How a nanobody meets the strand edge and helix of YbeY: a stepwise worked example

The target is the endoribonuclease YbeY from Myxococcales bacterium, a member of a bacterial family of RNA-cutting enzymes.
Target sequence: MSIEIQNRQRRVVGFNTAALRQRAQLIDEAAHTTDQMVCVTLISDARIHQLNHDYRGYDKPTDVLSFAQNEGEYAELNNEILGDVLISMETAKRQCSKPSLLDEVTHLLIHGVLHLQGHDHQEDEEAQVMHDEETRIWAAIRSQQSD
The binder is a nanobody, a single antibody domain that reaches its target mainly through three loops, CDR1, CDR2 and CDR3.
Starting binder sequence: DVQLVESGGGLVQAGGSLRLSCAASGFDFSGTSMYWGRQAPGKGREWVSGINGLVDVIAYASSVKGRFTISRDNAKNTLYLQMNNLKPEDTALYYCVKLEPPIPPGSPVIKVYSYWGQGTQVTVSS

A model of the two together, with the target as the first chain:
Amino acid sequence: MSIEIQNRQRRVVGFNTAALRQRAQLIDEAAHTTDQMVCVTLISDARIHQLNHDYRGYDKPTDVLSFAQNEGEYAELNNEILGDVLISMETAKRQCSKPSLLDEVTHLLIHGVLHLQGHDHQEDEEAQVMHDEETRIWAAIRSQQSD
Amino acid sequence: DVQLVESGGGLVQAGGSLRLSCAASGFDFSGTSMYWGRQAPGKGREWVSGINGLVDVIAYASSVKGRFTISRDNAKNTLYLQMNNLKPEDTALYYCVKLEPPIPPGSPVIKVYSYWGQGTQVTVSS
């Protein structure tokens, strides 16, 4: 399994982490991450706020942070760890406009995985490519769920 | 200067056990994410097990889950990998790896340098 999910927060209770793992398998296939390890951790606003400040310089929480591990001296080798995705469950719940929190967290997971693959949305062209990929992966998940 | 010195490798029969150690110096060990990587002959690098020091999470590659245990002793600045029920497929050069905190980038992705030790050889005979 190339996407490992762990819940390390108690502020948002009753979240179905097993259902998220099932969606992670679909994301893994659609995003072609089967050869690479992605570690996903569900955390609190307090924790992601501290990390967002320490590593991005913003004194506020955020919904997702990605720590890409494909940089540095050995970055050119294939089939290694891709990185970590940290998702704030409190921010996800607060900003959720989707039918379920599971859907919101699934979207954030897709977003974080694409960031680890080198996608970005700072420039208009990059943002469109990333959005198109998010839409494609999400559509694949929704078609499996609707069937 | 950052130093990572792996030890504890060797030749072992299938089903056996080894305990790898990584003596670390030159950085704030307890606050740093670390992992074990390995590289078999003719193959790419593989992530084996890690401790994310930012969120206190331990994770394992599926191929080693249930057989390997990662741990660390912050007082001794030492990372460990207990390897049980070893298989010939586990034969590899095993590396201790630390993640450096990057200078904050202008992008939403935090890019992290990996600093690798020299490795210790594990050979599992059938």
């Amino acid at each position: 399994m190339s996407i490992e999910i762990q819940n390390r927060q108690r502020r948002v209770v009753g979240f179905n982490t097993a259902a998220l793992r099932q969606r992670a398998q679909l994301i893994d296939e659609a995003a072609h991450t089967t050869d690479q390890m992605v570690c996903v951790t569900l955390i609190s606003d307090a924790r992601i706020h501290q990390l967002n400040h320490d590593y991005r310089g913003y004194d506020k929480p955020t919904d997702v942070l990605s720590f890409a591990q494909n940089e540095g001296e050995y970055a050119e080798l294939n089939n290694e760890i891709l990185g970590d995705v940290l998702i704030s469950m409190e921010t996800a719940k607060r900003q959720c406009s989707k039918p379920s929190l599971l859907d919101e967290v699934t979207h954030l997971l897709i977003h974080g995985v694409l960031h680890l693959q080198g996608h970005d949305h700072q420039e208009d062209e990059e943002a469109q490519v990333m959005h198109d990929e998010e839409t494609r992966i999400w559509a694949a998940i929704r078609s499996q769920q609707s069937d | 200067d950052v130093q990572l010195v792996e030890s504890g490798g060797g030749l072992v029969q299938a089903g056996g056990s080894l305990r790898l150690s990584c003596a670390a110096s030159g950085f704030d060990f307890s606050g740093t994410s670390m992992y074990w990587g390995r590289q078999a002959p003719g193959k790419g690098r593989e992530w084996v097990s890690g401790i994310n020091g930012l969120v206190d999470v331990i994770a394992y590659a599926s191929s080693v889950k249930g057989r390997f245990t990662i741990s660390r002793d912050n007082a001794k600045n030492t990372l460990y990998l207990q390897m049980n029920n070893l298989k010939p497929e586990d034969t590899a050069l095993y590396y201790c790896v630390k993640l450096e905190p990057p200078i904050p980038p202008g992008s939403p992705v935090i890019k992290v340098y990996s600093y690798w030790g020299q490795g210790t050889q594990v050979t599992v005979s059938s």

Every structure, contact and verdict on binding here is computed; none is measured in the laboratory. Residues are numbered sequentially along each chain, not by an antibody scheme.

The modelled site on the target combines strands, a helix and nearby loops. CDR2 of the binder lies across it: Leu54 packs against target Leu51, Tyr55 and Phe67, Val55 against Thr41 and Leu86, and Val57 against Gln6 and Arg8. CDR3 runs beside a target strand, where Ile110 and Val112 pair backbone to backbone with Ser66 and Ala68. Around this core, binder Tyr35 in CDR1 hydrogen-bonds to target Gln69, and framework Lys65 forms a salt bridge with Glu4. Each step below makes two substitutions in the parent, the best design so far, and a variant becomes the new parent only if it is predicted to be better.

The first step changes CDR1 and CDR2 together. Checked in silico, Y35P + L54I looks like a binder downgrade, so the parent stays. In the parent, Tyr35 hydrogen-bonds to target Gln69 and packs on it and Ile81, while Leu54 fills the greasy spot by Leu51, Tyr55 and Phe67. The variant's pose is too uncertain to read new contacts. One plausible factor is that proline has neither the ring nor the hydroxyl of tyrosine.

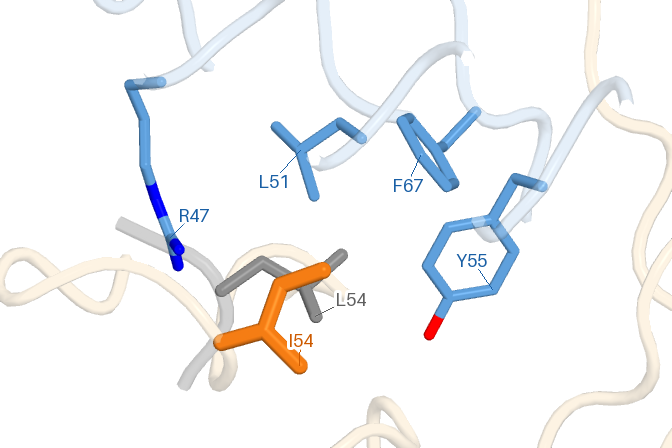
Close-up of L54I, with the old side chain in gray, the new one in orange and target residues Arg47, Leu51, Tyr55 and Phe67 in blue. Each close-up shows one of several predicted models, with close polar atoms joined by dashes; the discussion ignores those that don't recur across predictions.

The next step pairs a CDR2 change with one in CDR3. The G53V + I103R variant probably binds much more strongly, and both substitutions are carried forward. The contacts do not explain this directly: residue 53 only grazes target Arg47 before and after, and residue 103 has no steady partner either way. The gains are elsewhere, with binder Arg45 now reaching Leu77 and Glu80 and Ser114 hydrogen-bonding to Asn78.

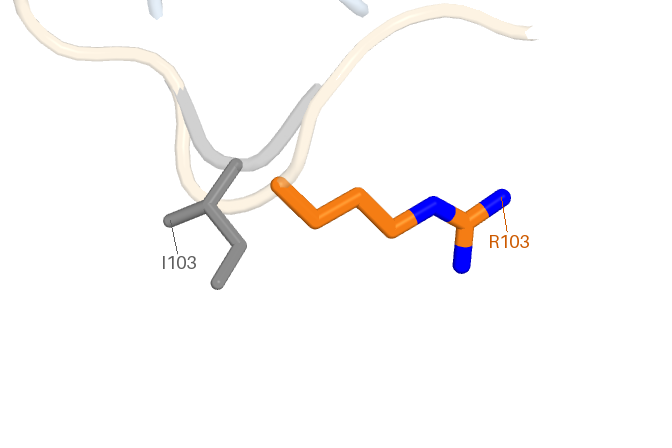
Close-up of I103R, where no target residue lies close enough to be drawn.

The next step again touches CDR2 and CDR3. For the binder in complex with the target, V55L + P108N is predicted to be a strongly affinity-reducing change, and it is dropped. Val55 packs on target Thr41, Ile43 and Leu86; Leu55 keeps only Leu86. Asn108 still packs on His115, as proline does, and adds a hydrogen bond to His121. The larger leucine may fit less well among the strand residues, but the pair is not separated.

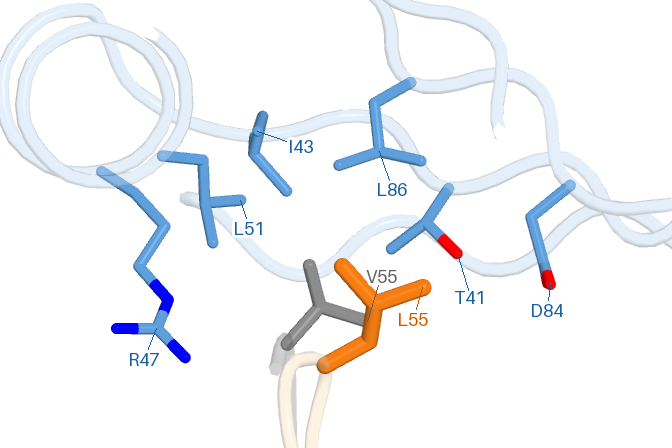
Close-up of V55L, with target residues Thr41, Ile43, Arg47, Leu51, Asp84 and Leu86.

N52Y + V112I — predicted call: far worse, and the parent is kept. Asn52, in CDR2, sits at the edge of target Asp84. Val112, in CDR3, packs on Phe67 and Gln69 and pairs through its backbone with Ala68. No trustworthy pose emerges for the variant, so the contacts cannot say which change matters. Tyrosine is much bulkier than asparagine, which may be hard to accommodate.

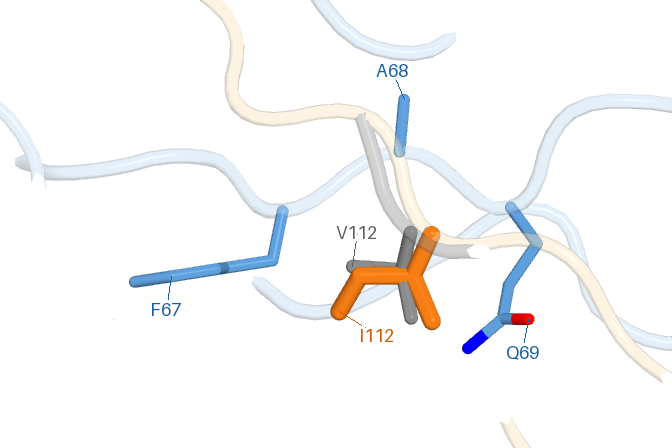
Close-up of V112I, with target residues Phe67, Ala68 and Gln69.

Checked in silico, L54K + Y113R looks like a severe binder downgrade and is not adopted. Lys54 keeps the backbone hydrogen bond to target Arg47 and the packing on Leu51 and Tyr55, but loses Phe67. Arg113, in CDR3, still packs on Gly72, as tyrosine does. Binder Arg45 also lets go of Leu77 and Glu80. A likely contributor is lysine's positive charge, poorly suited to a greasy spot close to Arg47.

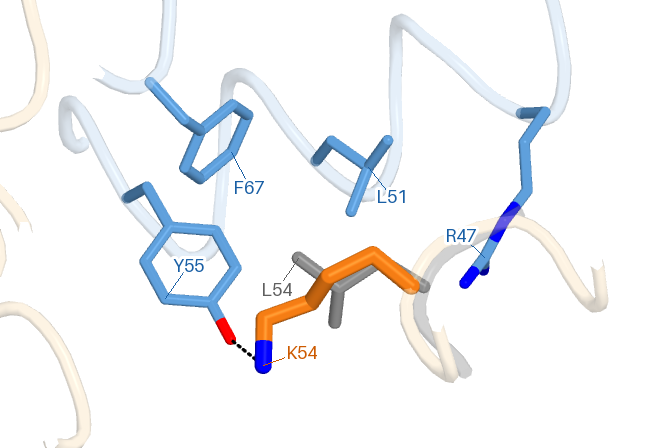
Close-up of L54K, with target residues Arg47, Leu51, Tyr55 and Phe67.

The L54D + K111R variant probably binds much less strongly, so the parent remains. Leu54 has the same role as before, and Lys111, in CDR3, packs on target Glu71 and forms a salt bridge with it. The variant has no dependable pose, so its contacts are unknown. Arginine keeps the positive charge of lysine, whereas aspartate puts a charge where leucine was greasy; that makes position 54 the likelier problem, though not a proven one.

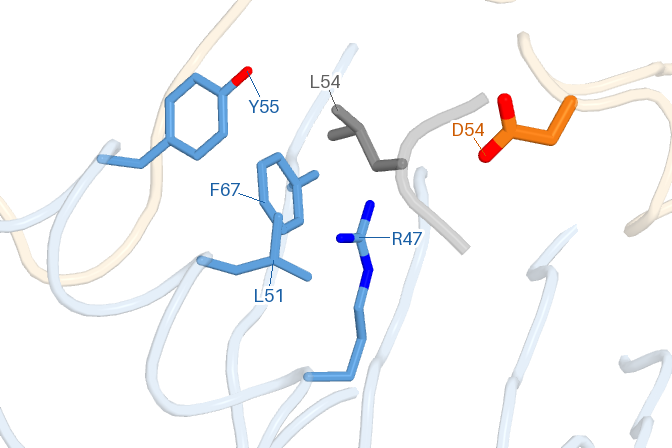
Close-up of L54D, laid onto the earlier design's pose, with target residues Arg47, Leu51, Tyr55 and Phe67.

For the binder in complex with the target, I110R + Y113E, both in CDR3, is predicted to be a strongly affinity-reducing change, and it is set aside. Ile110 packs on target Tyr55, Arg56, Leu65 and Phe67 and pairs by backbone with Ser66 and Ala68. Arg110 loses all of this and only brushes Gly72, while Glu113 gives up tyrosine's contact with Gly72. The whole pose shifts, and binder Pro108 and Val109 leave His115. Placing a charged side chain in the greasy pocket is a plausible cause.

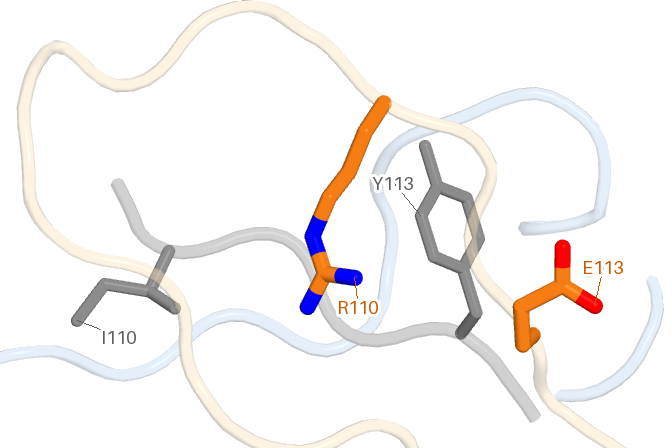
Close-up of I110R and Y113E, the old binder laid onto the new pose, with no target residue close enough to be drawn.

E100D + P104T — predicted call: better, and both CDR3 substitutions join the parent. Neither original residue has a steady target contact, and Asp100 gains none. Thr104, however, pairs backbone to backbone with target Tyr55, perhaps because threonine's backbone can hydrogen-bond in ways proline's cannot. Elsewhere, binder Arg103 now hydrogen-bonds to the backbone of Asp54, Tyr95 to Glu80, and Pro101 packs on Phe67, while Ser114 loses Asn78.

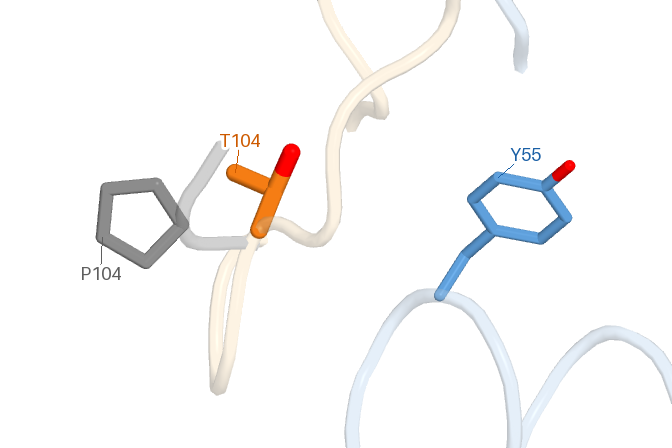
Close-up of P104T, the old binder laid onto the new pose, with target residue Tyr55.

Checked in silico, P105M + P108Y looks like a binder downgrade, and the parent is unchanged. Pro105 only skims target Tyr55 and Arg56, whereas Met105 packs on Gly57. Tyr108 stays on His115, as proline does. The losses lie away from both sites: binder Tyr35, Arg45 and Tyr95 all give up contacts with Glu80. Why these CDR3 changes would do that is not clear from the contacts.

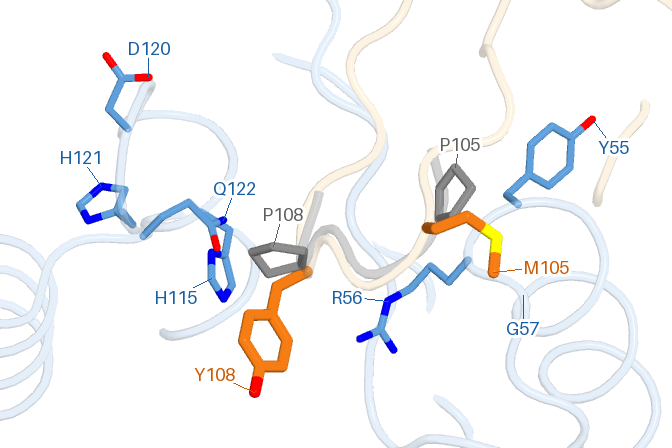
Close-up of P105M and P108Y, with target residues Tyr55, Arg56, Gly57, His115, Asp120, His121 and Gln122.

The V57T + R103G variant probably binds about as strongly, so the parent is retained. In CDR2, Val57 packs on target Arg8, and Thr57 packs on both Gln6 and Arg8. In CDR3, Arg103 hydrogen-bonds to the backbone of His53 and Asp54 and packs on Asp54; Gly103, with no side chain, merely grazes Tyr55. Either the arginine's contacts count for little or the other change offsets their loss.

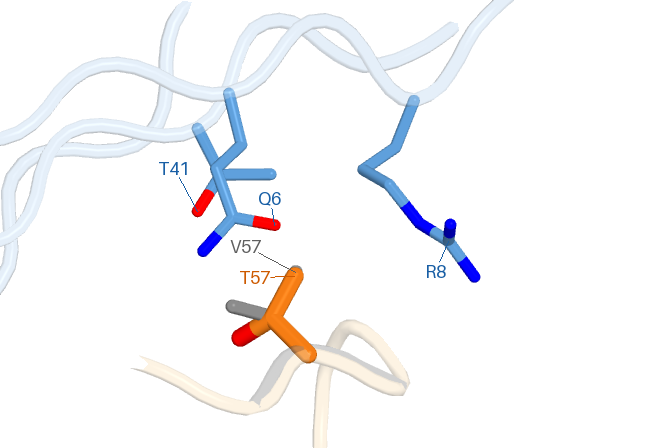
Close-up of V57T, with target residues Gln6, Arg8 and Thr41.

For the binder in complex with the target, I58T + R103G is predicted to be a roughly affinity-neutral change, and it is not carried forward. Thr58, in CDR2, keeps isoleucine's backbone hydrogen bond to target Gln6, a bond that does not rely on the side chain. Gly103 again gives up the contacts with His53 and Asp54. New contacts may compensate: binder Asp56 forms a salt bridge with Arg8, Ile110 packs on Leu65, and Ser114 hydrogen-bonds to Asn78.

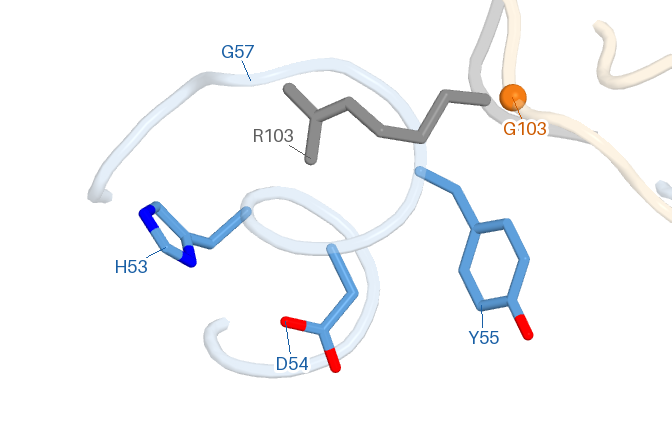
Close-up of R103G, with target residues His53, Asp54, Tyr55 and Gly57.

A59T + I110A — predicted call: far worse, and the parent stands. Thr59, in CDR2, packs on target Cys39, where alanine is only marginal. Ala110 keeps the backbone pairing with Ser66 and Ala68 and still packs on Phe67, but loses Tyr55 and Arg56. Binder Tyr35 and Arg45 also release Glu80. Alanine's small side chain probably leaves part of the greasy contact unfilled, even with the backbone pairing intact.

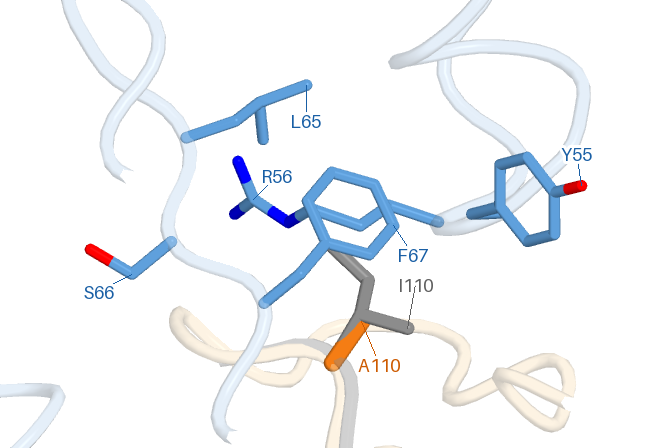
Close-up of I110A, with target residues Tyr55, Arg56, Leu65, Ser66 and Phe67.

Checked in silico, Y35F + V112I looks like a binder downgrade, and neither change is kept. In this parent, Tyr35 hydrogen-bonds to target Glu80 and packs on it and Ile81; Phe35 barely meets Gln69. Ile112 still packs on Phe67 and Ala68 and pairs with Ala68, adding a backbone link to Asn70 but losing the packing on Gln69. Phenylalanine lacks the hydroxyl that tyrosine can offer Glu80, which may account for part of the drop.

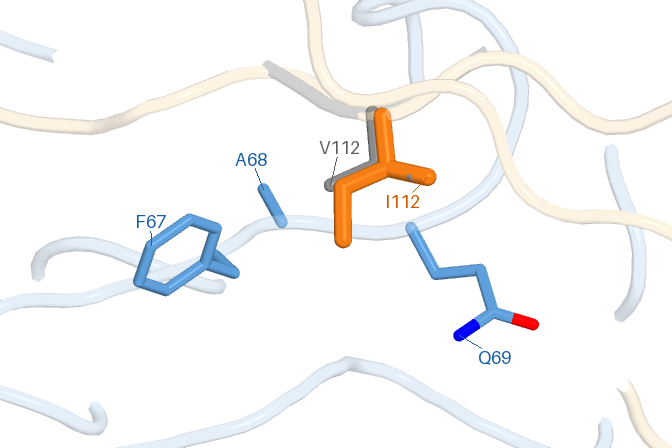
Close-up of V112I, with target residues Phe67, Ala68 and Gln69.

The L54D + L99Y variant probably binds much less strongly and is rejected. Asp54 keeps the backbone bond to target Arg47 and the packing on Leu51 and Tyr55, and even gains a hydrogen bond to Tyr55, but it loses Phe67. Tyr99, in CDR3, adds Phe67 and a hydrogen bond to Asp84 to leucine's packing on Gln69. Binder Tyr35 and Arg45 lose Glu80. The new polar contacts evidently do not compensate, perhaps because a charged aspartate suits this greasy spot poorly.

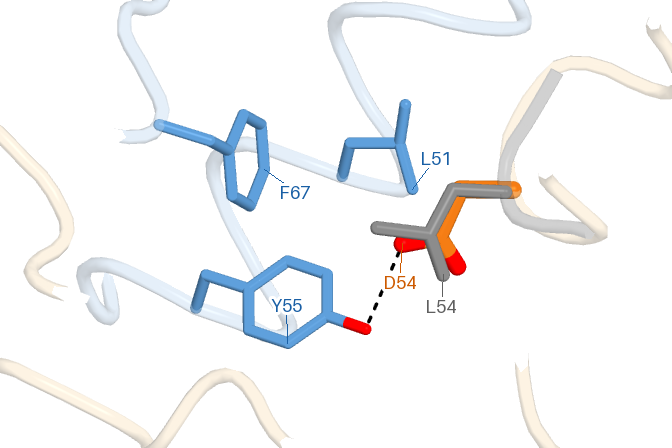
Close-up of L54D, with target residues Leu51, Tyr55 and Phe67.

For the binder in complex with the target, V55Y + V57W, both in CDR2, is predicted to be a strongly affinity-reducing change, and the parent stays. Tyr55 of the binder abandons valine's packing on target Thr41, Ile43 and Leu86 and only skims Arg8 and Arg47. Trp57 packs on Glu4, Gln6 and Cys39 instead of Arg8. Again binder Tyr35 and Arg45 lose Glu80. Two large aromatic rings are probably too bulky for places that hold valines.

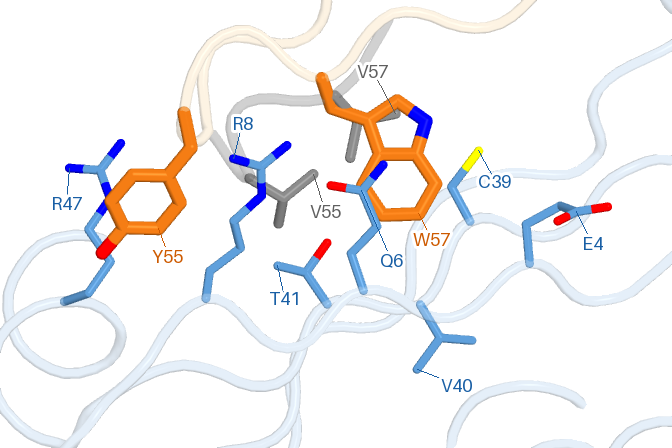
Close-up of V55Y and V57W, the old binder laid onto the new pose, with target residues Glu4, Gln6, Arg8, Cys39, Val40, Thr41 and Arg47.

N52Y + R103W — predicted call: far worse, so the parent holds. Asn52 hydrogen-bonds to target Asp84, while Tyr52 only grazes Ile81 and Asp84. Trp103 swaps arginine's backbone hydrogen bonds for broad packing on Asp54, Tyr55, Arg56 and Gly57. Since removing the arginine side chain looked neutral in two earlier pairs, its loss alone is an unlikely cause; the bulk of Tyr52, of Trp103 or of both may be.

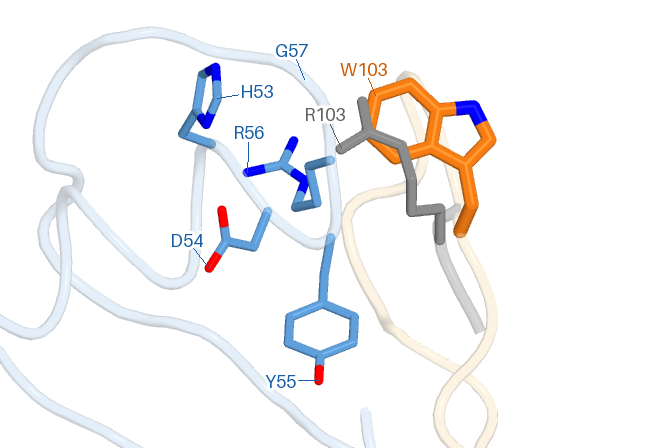
Close-up of R103W, with target residues His53, Asp54, Tyr55, Arg56 and Gly57.

Checked in silico, L54Y + V55I looks like a severe binder downgrade and is discarded. Tyr54 keeps target Leu51 and Tyr55 and hydrogen-bonds to Tyr55, but loses Phe67 and the backbone bond to Arg47. Ile55 keeps Thr41 and Leu86, loses Ile43, and takes up a backbone bond to Arg47. Binder Asn52 also loses Asp84, and Tyr95 loses Glu80. The larger side chains may disturb a closely fitted loop.

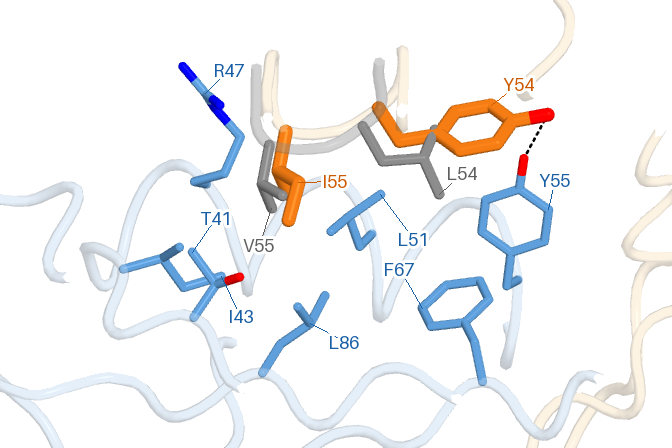
Close-up of L54Y and V55I, with target residues Thr41, Ile43, Arg47, Leu51, Tyr55, Phe67 and Leu86.

The best design overall is therefore the parent carrying G53V + I103R + E100D + P104T, predicted to bind far more strongly than the start.
Final binder sequence: DVQLVESGGGLVQAGGSLRLSCAASGFDFSGTSMYWGRQAPGKGREWVSGINVLVDVIAYASSVKGRFTISRDNAKNTLYLQMNNLKPEDTALYYCVKLDPPRTPGSPVIKVYSYWGQGTQVTVSS

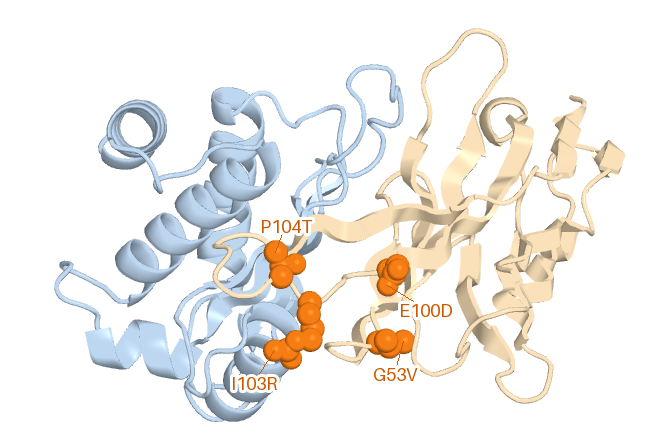
The whole final complex, with the target in pale blue, the binder in pale orange and the side chains that differ from the start as orange spheres.

What this target wants, as far as the predictions show, is a snug greasy core framed by polar contacts. They favor leucine at binder position 54, against target Leu51, Tyr55 and Phe67: isoleucine, lysine, aspartate and tyrosine all appear in weaker variants. They favor valine at 55, by Thr41, Ile43 and Leu86, where leucine, isoleucine and tyrosine fare no better. Isoleucine suits 110, since alanine seems too small and arginine brings charge, and valine suits 112 beside Phe67. Tyrosine at 35, facing Glu80, and asparagine at 52, facing Asp84, also look worth keeping. All these changes were made in pairs, so the blame at any one position stays provisional.

Other positions look more forgiving. Threonine at 57 or 58 is predicted to be tolerated, as is glycine at 103, although arginine there arrived with a large predicted gain shared with G53V. Threonine at 104 adds a backbone link to Tyr55, in a gain shared with E100D. The predictions advise against charge or extra bulk in the greasy core, and against trusting a new hydrogen bond to make up for lost packing.